# Designing an antibody Fv against a DUF1292 protein

The target is a DUF1292 domain-containing protein from Bacillota: MDDKFKVVDENNLEHDAEVITAFTYKNKDYLVYSVDSDEENSNILVSRLVKDGEGYDIIEDIEDNDERQEVQNAVKEILSSIE

The starting Fv, with its heavy chain (HC) and light chain (LC) each numbered sequentially: VH: QVQLQETGGGLVQPGASMKLSCKASGFSLRYYNIYWVRQRPGQGLEWVAWILIARDAKDYNDKVKGRATITRDTSSNTAYLQMSSLTSEDTAVYYCARLEPVETYWGQGTTVTVSS VL: DIVLTQTPLTLPVSPGQRATISCRASQSLSDSDFNYLQWYQQKPGQPPKLLVYWASNLQSGVPARFSGSGSGTDFTLTIHPVEPEDFATYFCQQSLSFSRTFGGGTKLEIK

Co-folded model of the target and the binder:
């Protein structure tokens, strides 16, 4: 997938997204990206980075609450170090 | 399986330039950040440069700033480190690496020797 | 850059004993959530291997005889009991800055 891409929310509405970085955590890959960002505002999300049935990179929601929390902690560490 | 492989080391004369390559496999340089880290003979590790995908941000150690350039080529999945005006202080094993919160991946390193 | 000072530079120990390696940072490596300090092992001719992340978390596959502790500016790696395969050089590394810096190393030697 390109470093700028579209994501679809729960209401089937498209949003602009931009890759920040990827990382590996406990043998799974994750993508950190911004959604609907402008010069003043940024929503930062993290999703699993996986391959679809055709081998293209796609993102998936993190369903497990414990996994999500651990991964969000890792994202917080990354973003703090960039500053 | 994640792998990083450095090439381009060797013997160079003082004042010369070099270009090191880091071929990545098992992951895409389109998304992941890369560091170059060097180790002088019998000494510790020293970061040289990093490149972050967001805004194509880059930074360099002060010891190489102004004479080093880090780049990536996503089509060949290869990162590069170019350095000019080499001195004996640049003699080291050069590693490319992913240095992530709980995981690190290192190449085997490529040796650069700067001698007269 | 954040300076990391390791002591001792060389640590002679016998197998079965305890080894304690210290890392002191030029500024605090801690906030309310994290200790931004890692430990690595390096054997001659090999790249570094991550042992401990965030000061005290063992990386997958690292034996329980390794442990990390500390906060703020003072951190410790402990190996107990030392096994023959543990003779190597150990480095601390900070992740508070994206521009990672490393300690000078501690060489663990057979006594």
């Amino acid at each position: 997938m390109d470093d700028k891409f579209k994501v679809v929310d729960e209401n089937n509405l498209e949003h602009d997204a931009e890759v920040i970085t990827a990382f590996t955590y406990k043998n799974k890959d994750y993508l950190v990206y911004s959604v609907d960002s402008d010069e003043e505002n940024s929503n930062i999300l993290v999703s699993r980075l996986v391959k679809d049935g055709e081998g293209y990179d796609i993102i998936e929601d993190i369903e497990d609450n414990d996994e999500r929390q651990e991964v969000q902690n890792a994202v917080k560490e990354i973003l703090s170090s960039i500053e | 399986q994640v792998q990083l492989q450095e090439t381009g080391g060797g013997l160079v004369q003082p004042g010369a330039s070099m270009k090191l390559s880091c071929k990545a496999s098992g992951f895409s340089l389109r998304y992941y950040n890369i560091y170059w880290v060097r180790q002088r003979p019998g000494q510790g590790l020293e970061w040289v440069a990093w490149i972050l995908i967001a805004r194509d941000a880059k930074d360099y150690n002060d010891k190489v700033k102004g004479r080093a350039t880090i780049t990536r080529d996503t089509s060949s999945n290869t990162a590069y480190l170019q350095m000019s005006s080499l001195t004996s202080e640049d003699t080291a094993v050069y590693y490319c690496a992913r240095l992530e919160p709980v995981e690190t991946y290192w190449g085997q390193g490529t040796t650069v020797t700067v001698s007269s | 850059d954040i300076v990391l000072t390791q002591t001792p530079l060389t640590l002679p120990v016998s197998p079965g004993q305890r080894a304690t390696i210290s890392c002191r940072a030029s500024q605090s490596l801690s906030d309310s959530d994290f200790n931004y300090l890692q430990w690595y092992q390096q054997k001659p001719g090999q790249p570094p291997k991550l042992l401990v992340y965030w000061a005290s978390n063992l990386q997958s596959g690292v034996p329980a005889r390794f442990s990390g502790s500390g906060s703020g500016t003072d951190f410790t790696l402990t190996i107990h009991p030392v096994e023959p395969e543990d003779f190597a050089t150990y480095f601390c590394q900070q992740s508070l800055s994206f521009s990672r810096t490393f300690g000078g190393g501690t060489k663990l030697e057979i006594k």

All structures and binding outcomes here are computed predictions, untested by experiment.

Trial 1. The replacement is A to V at HC position 54, in CDR-H2. The variant is predicted to be a far worse binder than the starting design, our baseline. Alanine rests against target I20 and shares a backbone hydrogen bond with it. Valine keeps the contact but loses the bond, perhaps because its branched side chain shifts the loop in this setting.

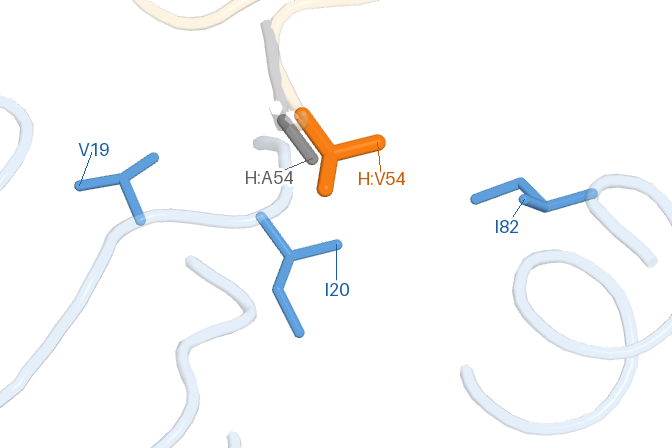
A to V at HC 54, with the old side chain gray, the new one orange, and target V19, I20 and I82 blue. Dashes in these pictures mark polar contacts in a single prediction; the discussion ignores those that don't recur across predictions.

Trial 2. A to V at HC position 54 is combined with F to Y at LC position 34 and L to F at LC position 96. The computed verdict is strongly destabilizing for binding. In the baseline, LC F34 lies against target helix residues N73, K76 and E77, while LC L96 only grazes the target. The variant cannot be placed reliably, so its contacts are unknown.

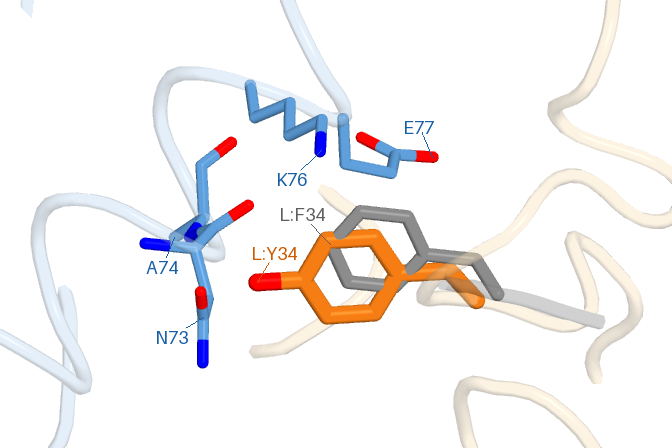
F to Y at LC 34, overlaid on the baseline pose beside target N73, A74, K76 and E77.

Trial 3. R to L at HC position 30, Y to L at HC position 31 and D to H at LC position 33 are together predicted to be detrimental to binding. HC Y31 reaches across target M1, V19, L31, L49 and D57, hydrogen bonding to M1 and D57. The shorter leucine keeps V19 and L31 but loses the other three. The LC histidine also gives up a salt bridge to target K76. Either loss could outweigh the contacts HC L30 gains with target D2 and D3.

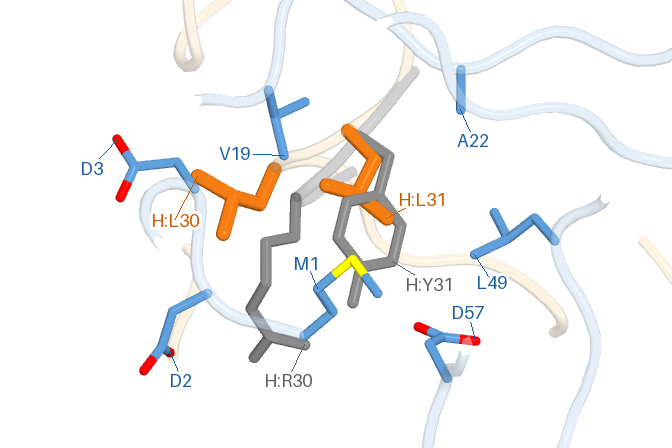
Y to L at HC 31 and R to L at HC 30, near target M1, D2, D3, V19, L49 and D57.

Trial 4. With E to D at HC position 100, in CDR-H3, predicted binding is about the same as the baseline's. The shorter acid still touches target F23 and hydrogen bonds to the T24 backbone, suggesting that glutamate's extra reach is unnecessary. The starting design remains the baseline.

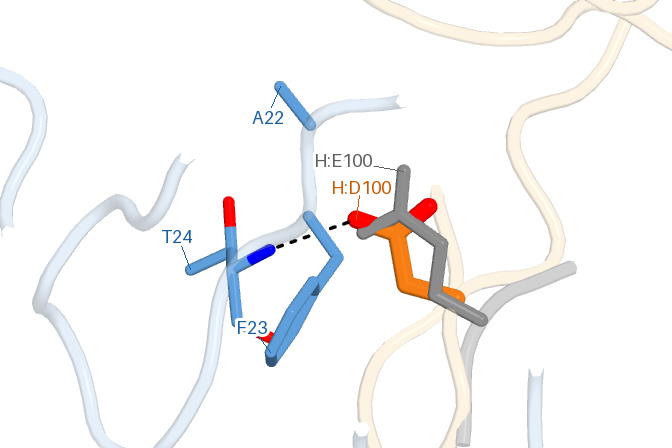
E to D at HC 100, beside target A22, F23 and T24.

Trial 5. E to Y at HC position 103, S to N at LC position 95 and F to R at LC position 98 give a much poorer predicted binder. The tyrosine extends from target T24 to Y25, K26 and N27, the asparagine preserves a hydrogen bond to target E77, and the arginine retains target S81 and I82. These contacts do not explain the drop.

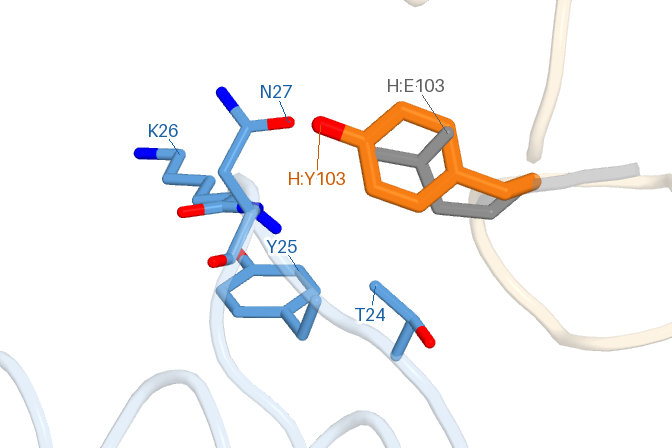
E to Y at HC 103, beside target T24, Y25, K26 and N27.

Trial 6. The replacement is R to S at HC position 98, and it is modelled as severely destabilizing for binding. This arginine, at the base of CDR-H3, hydrogen bonds to target T24. Serine may be too short to make that bond or support the loop, though the variant yields no dependable pose to check.

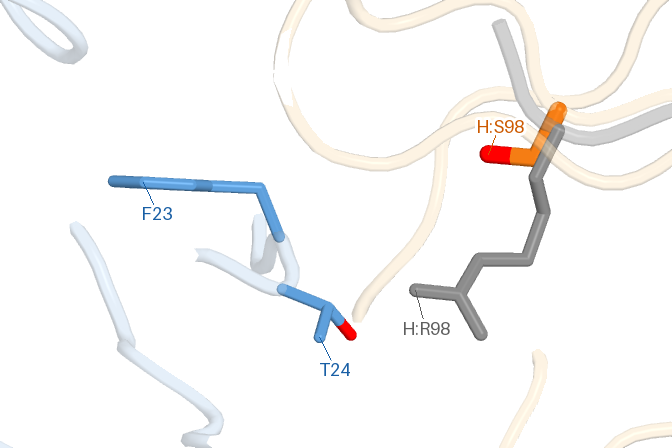
R to S at HC 98, overlaid on the baseline pose beside target F23 and T24.

Trial 7. Applied to CDR-H1, N to P at HC position 33 is predicted to benefit binding. Asparagine hydrogen bonds to target T21, whereas proline only brushes T21 and A22. Nearby, HC L52 gains contact with target T21, and HC A54 loses its backbone bond to target I20. The gain may come from a better loop shape, since the contacts alone do not account for it. This variant becomes the baseline.

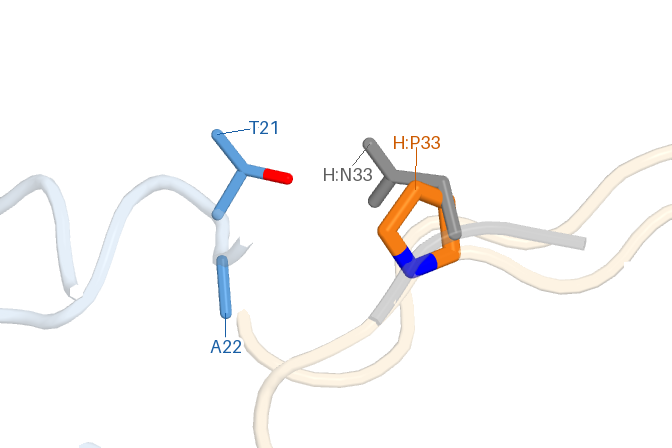
N to P at HC 33, beside target T21 and A22.

Trial 8. With R to N at HC position 30, P to I at HC position 101 and Y to M at HC position 105, expected binding is far weaker. HC 30 loses the salt bridge to target D2 that it makes in this baseline, HC 101 loses target I78, and HC 105 loses a glancing contact with target T24. HC E100 also drops its bond to the T24 backbone, so the proline may help hold CDR-H3 in shape.

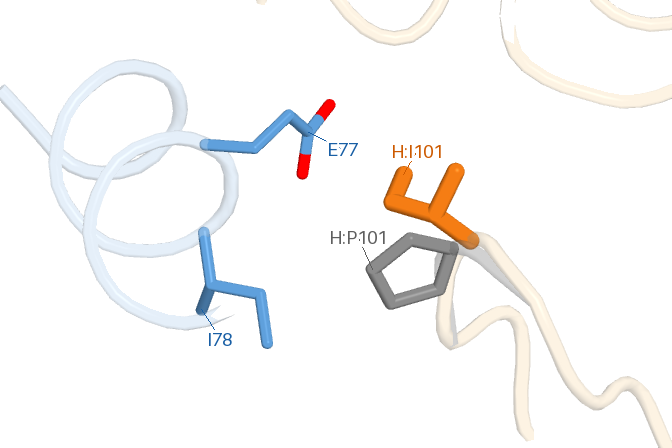
P to I at HC 101, beside target E77 and I78.

Trial 9. The variant with Y to L at HC position 32, R to S at HC position 55 and S to D at LC position 95 is predicted to bind far worse. In the baseline, HC Y32 touches target A22, F23 and L49 and bonds to D29, HC R55 touches target I20, and LC S95 bonds to target E77. No reliable pose emerges, but losing the ring and placing an acid near E77 are both plausible costs.

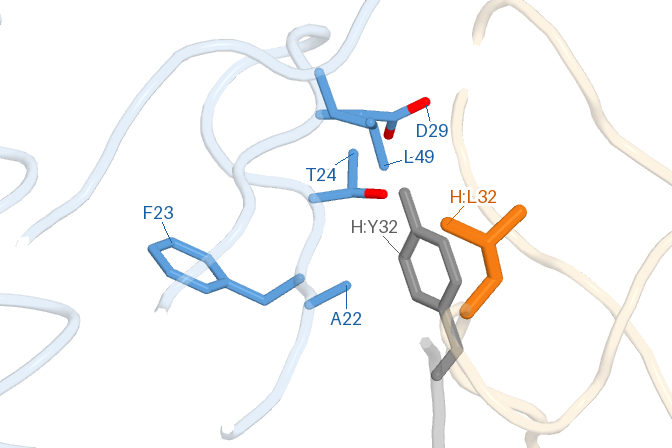
Y to L at HC 32, near target A22, F23, D29 and L49.

Trial 10. The replacements are E to D at HC position 103, Y to W at LC position 36 and S to V at LC position 95. The predicted effect on binding is strongly destabilizing. Tryptophan still meets target E77, but valine has no hydroxyl to keep serine's bond to that acid. The shorter HC aspartate also loses a bond to the target N27 backbone. Either missing bond could matter.

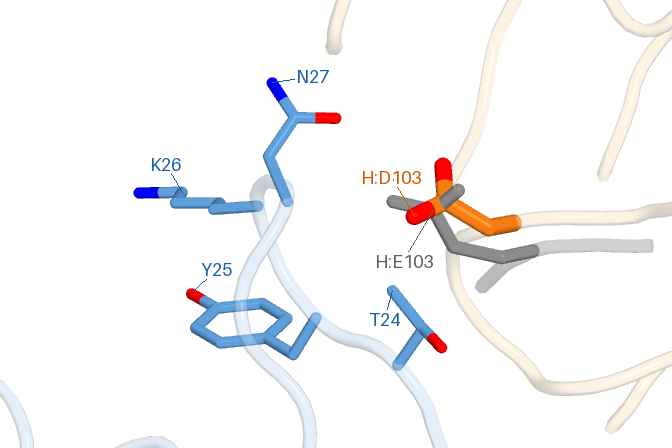
E to D at HC 103, beside target T24, Y25, K26 and N27.

Trial 11. Together, P to F at HC position 33, Y to T at LC position 36 and L to T at LC position 96 are predicted to be neutral for binding. HC 33 still only skims target T21, LC 36 keeps target E77, and the LC 96 backbone gains a bond to target S81. Such gains may offset losses at HC Y31 and Y32, which both leave target L49. The baseline stays.

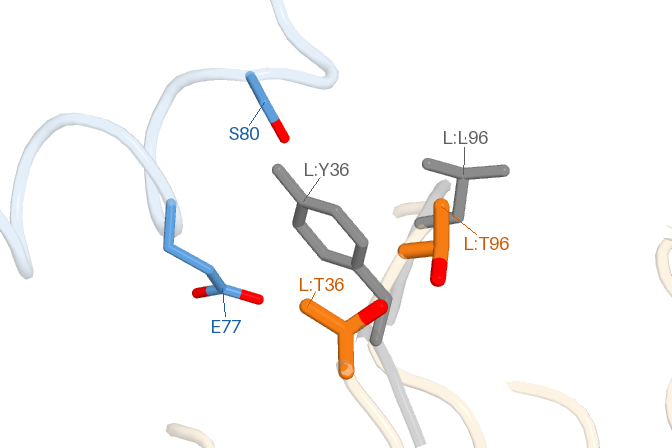
Y to T at LC 36 and L to T at LC 96, near target E77 and S80.

Trial 12. With Y to T at HC position 31, E to T at HC position 103 and Y to Q at HC position 105, computed binding is much weaker. The variant has no trustworthy pose. Threonine probably cannot span the target patch from M1 to D57 that HC Y31 covers, but the CDR-H3 replacements near target T24 and N27 may contribute too.

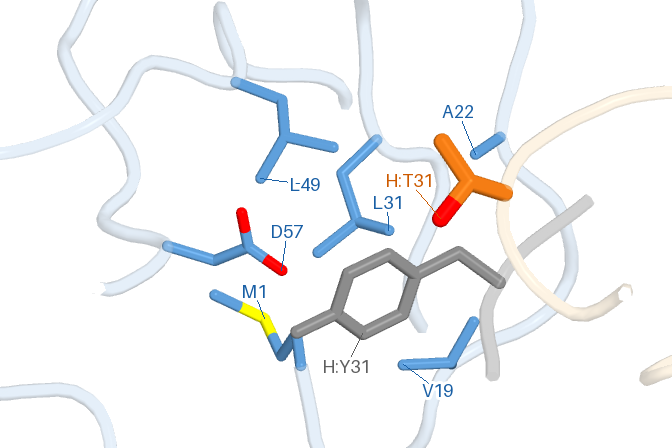
Y to T at HC 31, near target M1, V19, A22, L31, L49 and D57.

Trial 13. F to K at LC position 98, in CDR-L3, gives about as good a predicted binder as the baseline and is not kept. Lysine preserves the backbone bond to target S81 and the contact with I82, and it also reaches E83. A bond between backbones needs no particular side chain, which may explain the tolerance.

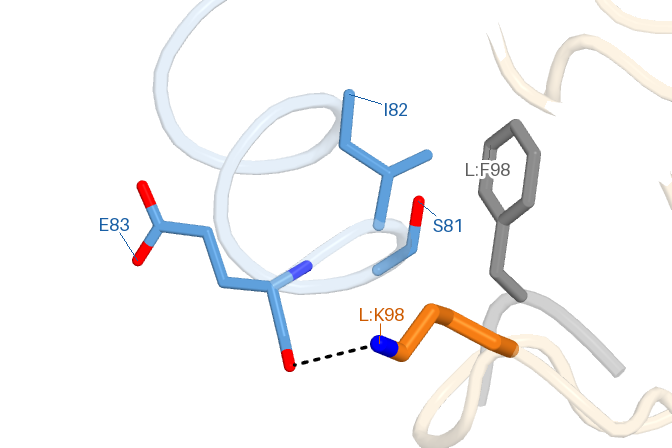
F to K at LC 98, beside target S81, I82 and E83.

Trial 14. F to Y at LC position 34, in CDR-L1, is tried alone, and the computed verdict is strongly destabilizing for binding. Tyrosine gains a hydrogen bond to the target N73 backbone but loses phenylalanine's contacts with K76 and E77. Accommodating the hydroxyl seems to move the ring off that stretch of helix.

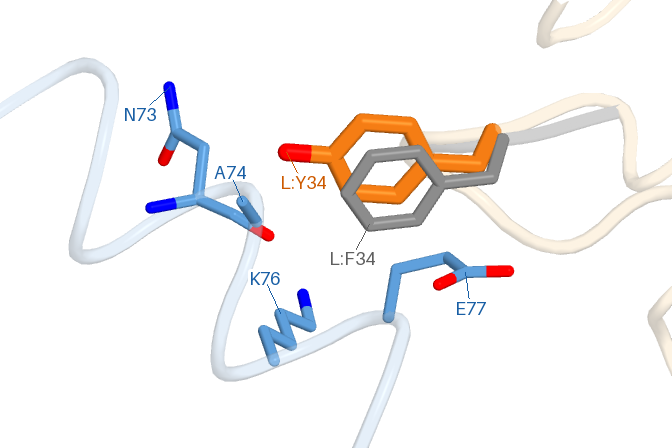
F to Y at LC 34, beside target N73, A74, K76 and E77.

Trial 15. Applied to the baseline, F to S at LC position 98 is predicted to be neutral for binding and is not carried forward. Even little serine retains the backbone bond to target S81 and touches I82, while LC R100 adds bonds to S81. The aromatic ring appears dispensable here.

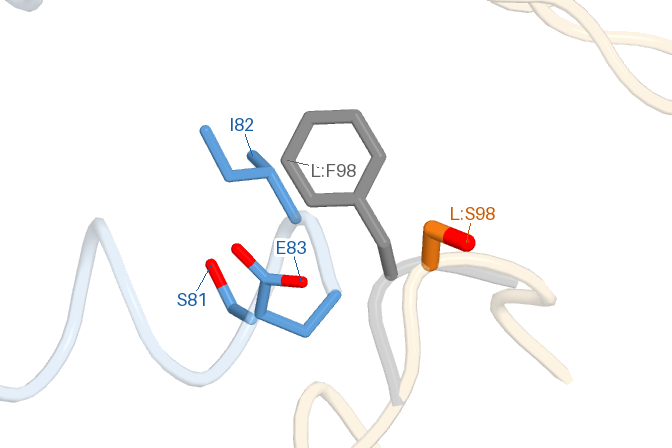
F to S at LC 98, beside target S81, I82 and E83.

Trial 16. With E to D at HC position 100, now alongside HC P33, modelled binding is about the same as the baseline's. Once more, either acid touches target F23 and bonds to the T24 backbone, so the two look interchangeable. The baseline is unchanged.

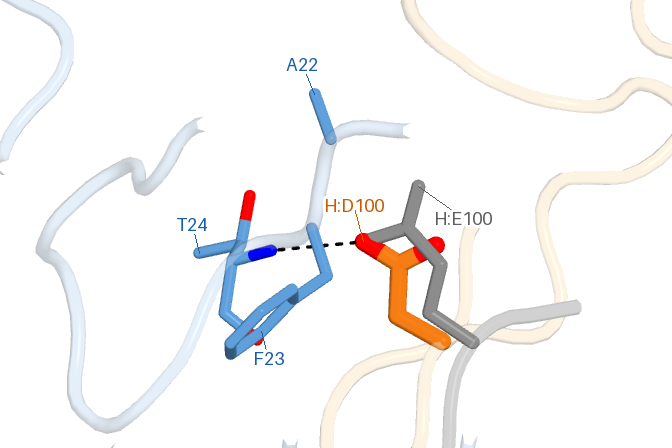
E to D at HC 100, near target A22, F23 and T24.

Trial 17. A to V at HC position 54, E to D at HC position 100 and V to S at HC position 102 give a better predicted binder, which becomes the baseline. Serine keeps the contact with target Y25 and adds a hydrogen bond to the K26 backbone, while aspartate preserves glutamate's contacts. HC V54 now makes the backbone bond to target I20 that it lacks in trial 1, so its effect seems to depend on its surroundings. No single replacement can take the credit.

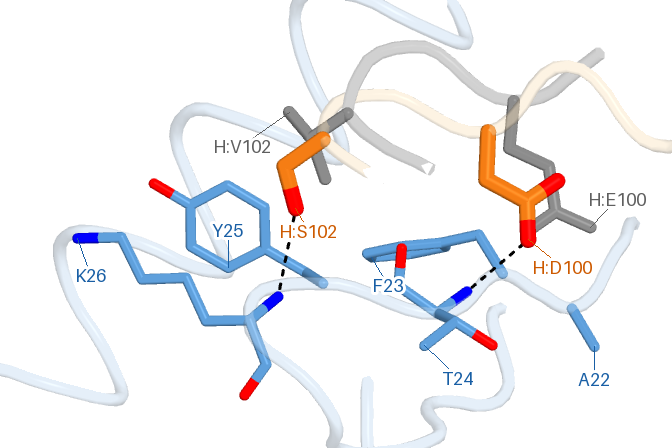
E to D at HC 100 and V to S at HC 102, along target A22 through K26.

Trial 18. The replacements are F to Y at LC position 34, L to F at LC position 96 and F to K at LC position 98. They are predicted to destabilize binding and are not kept. LC 96 stays marginal, and LC 98 trades its backbone bond to target S81 for bonds to I82 and E83. The tyrosine again holds target N73 but leaves K76 and E77, a likely cost given trial 14.

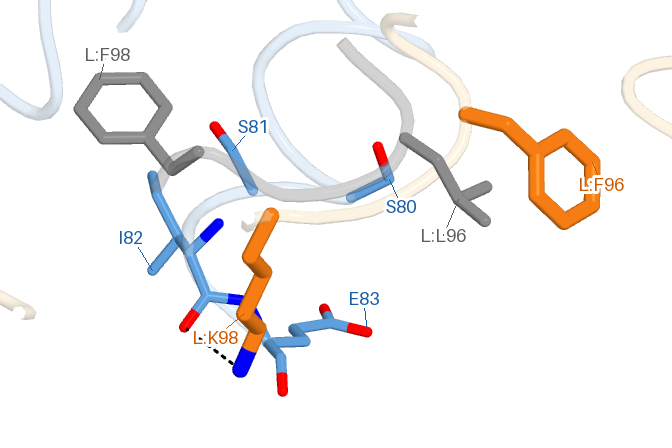
F to K at LC 98 and L to F at LC 96, near target S80, S81, I82 and E83.

The best design overall comes from trial 17 and is predicted to bind better than the start, with a confidently modelled interface. Its replacements are all in the HC: N to P at position 33, A to V at 54, E to D at 100 and V to S at 102.

Its sequence is: VH: QVQLQETGGGLVQPGASMKLSCKASGFSLRYYPIYWVRQRPGQGLEWVAWILIVRDAKDYNDKVKGRATITRDTSSNTAYLQMSSLTSEDTAVYYCARLDPSETYWGQGTTVTVSS VL: DIVLTQTPLTLPVSPGQRATISCRASQSLSDSDFNYLQWYQQKPGQPPKLLVYWASNLQSGVPARFSGSGSGTDFTLTIHPVEPEDFATYFCQQSLSFSRTFGGGTKLEIK

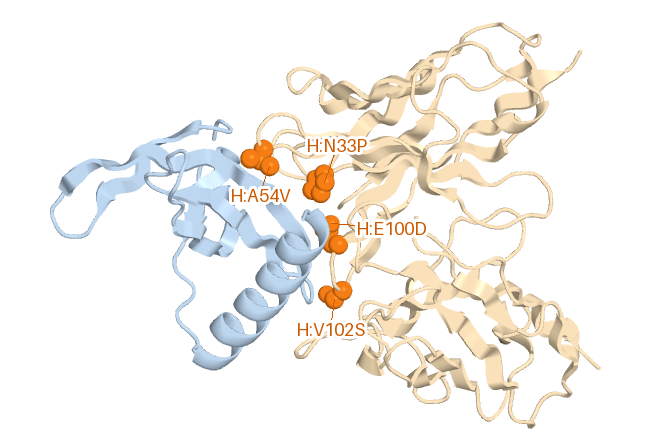
The final complex, with the target pale blue, the binder pale orange and the replaced side chains as orange spheres.

The predictions favor a binder whose HC follows the target strand from V19 to Y25 while its LC covers the helix from N73 to I82. Along the strand, they favor tyrosines at HC 31 and 32, which combine hydrophobic contact with bonds to target D57 and D29, and arginine at HC 98 to reach target T24. HC 100 accepts either acid. Proline is preferred to asparagine at HC 33, while HC V54 and S102 are supported only in combination. HC P101 and E103 look worth keeping, though neither is replaced alone.

On the helix, the models favor phenylalanine at LC 34 and, less certainly, an acid at LC 33 facing target K76 and a small hydrogen bond donor at LC 95 facing target E77. LC 98 tolerates lysine or serine. The predictions argue against tyrosine at LC 34, serine at HC 98 and combinations that shrink the CDR-H1 tyrosines. They also caution against judging a design by added hydrogen bonds, which can come at the expense of a well-seated ring.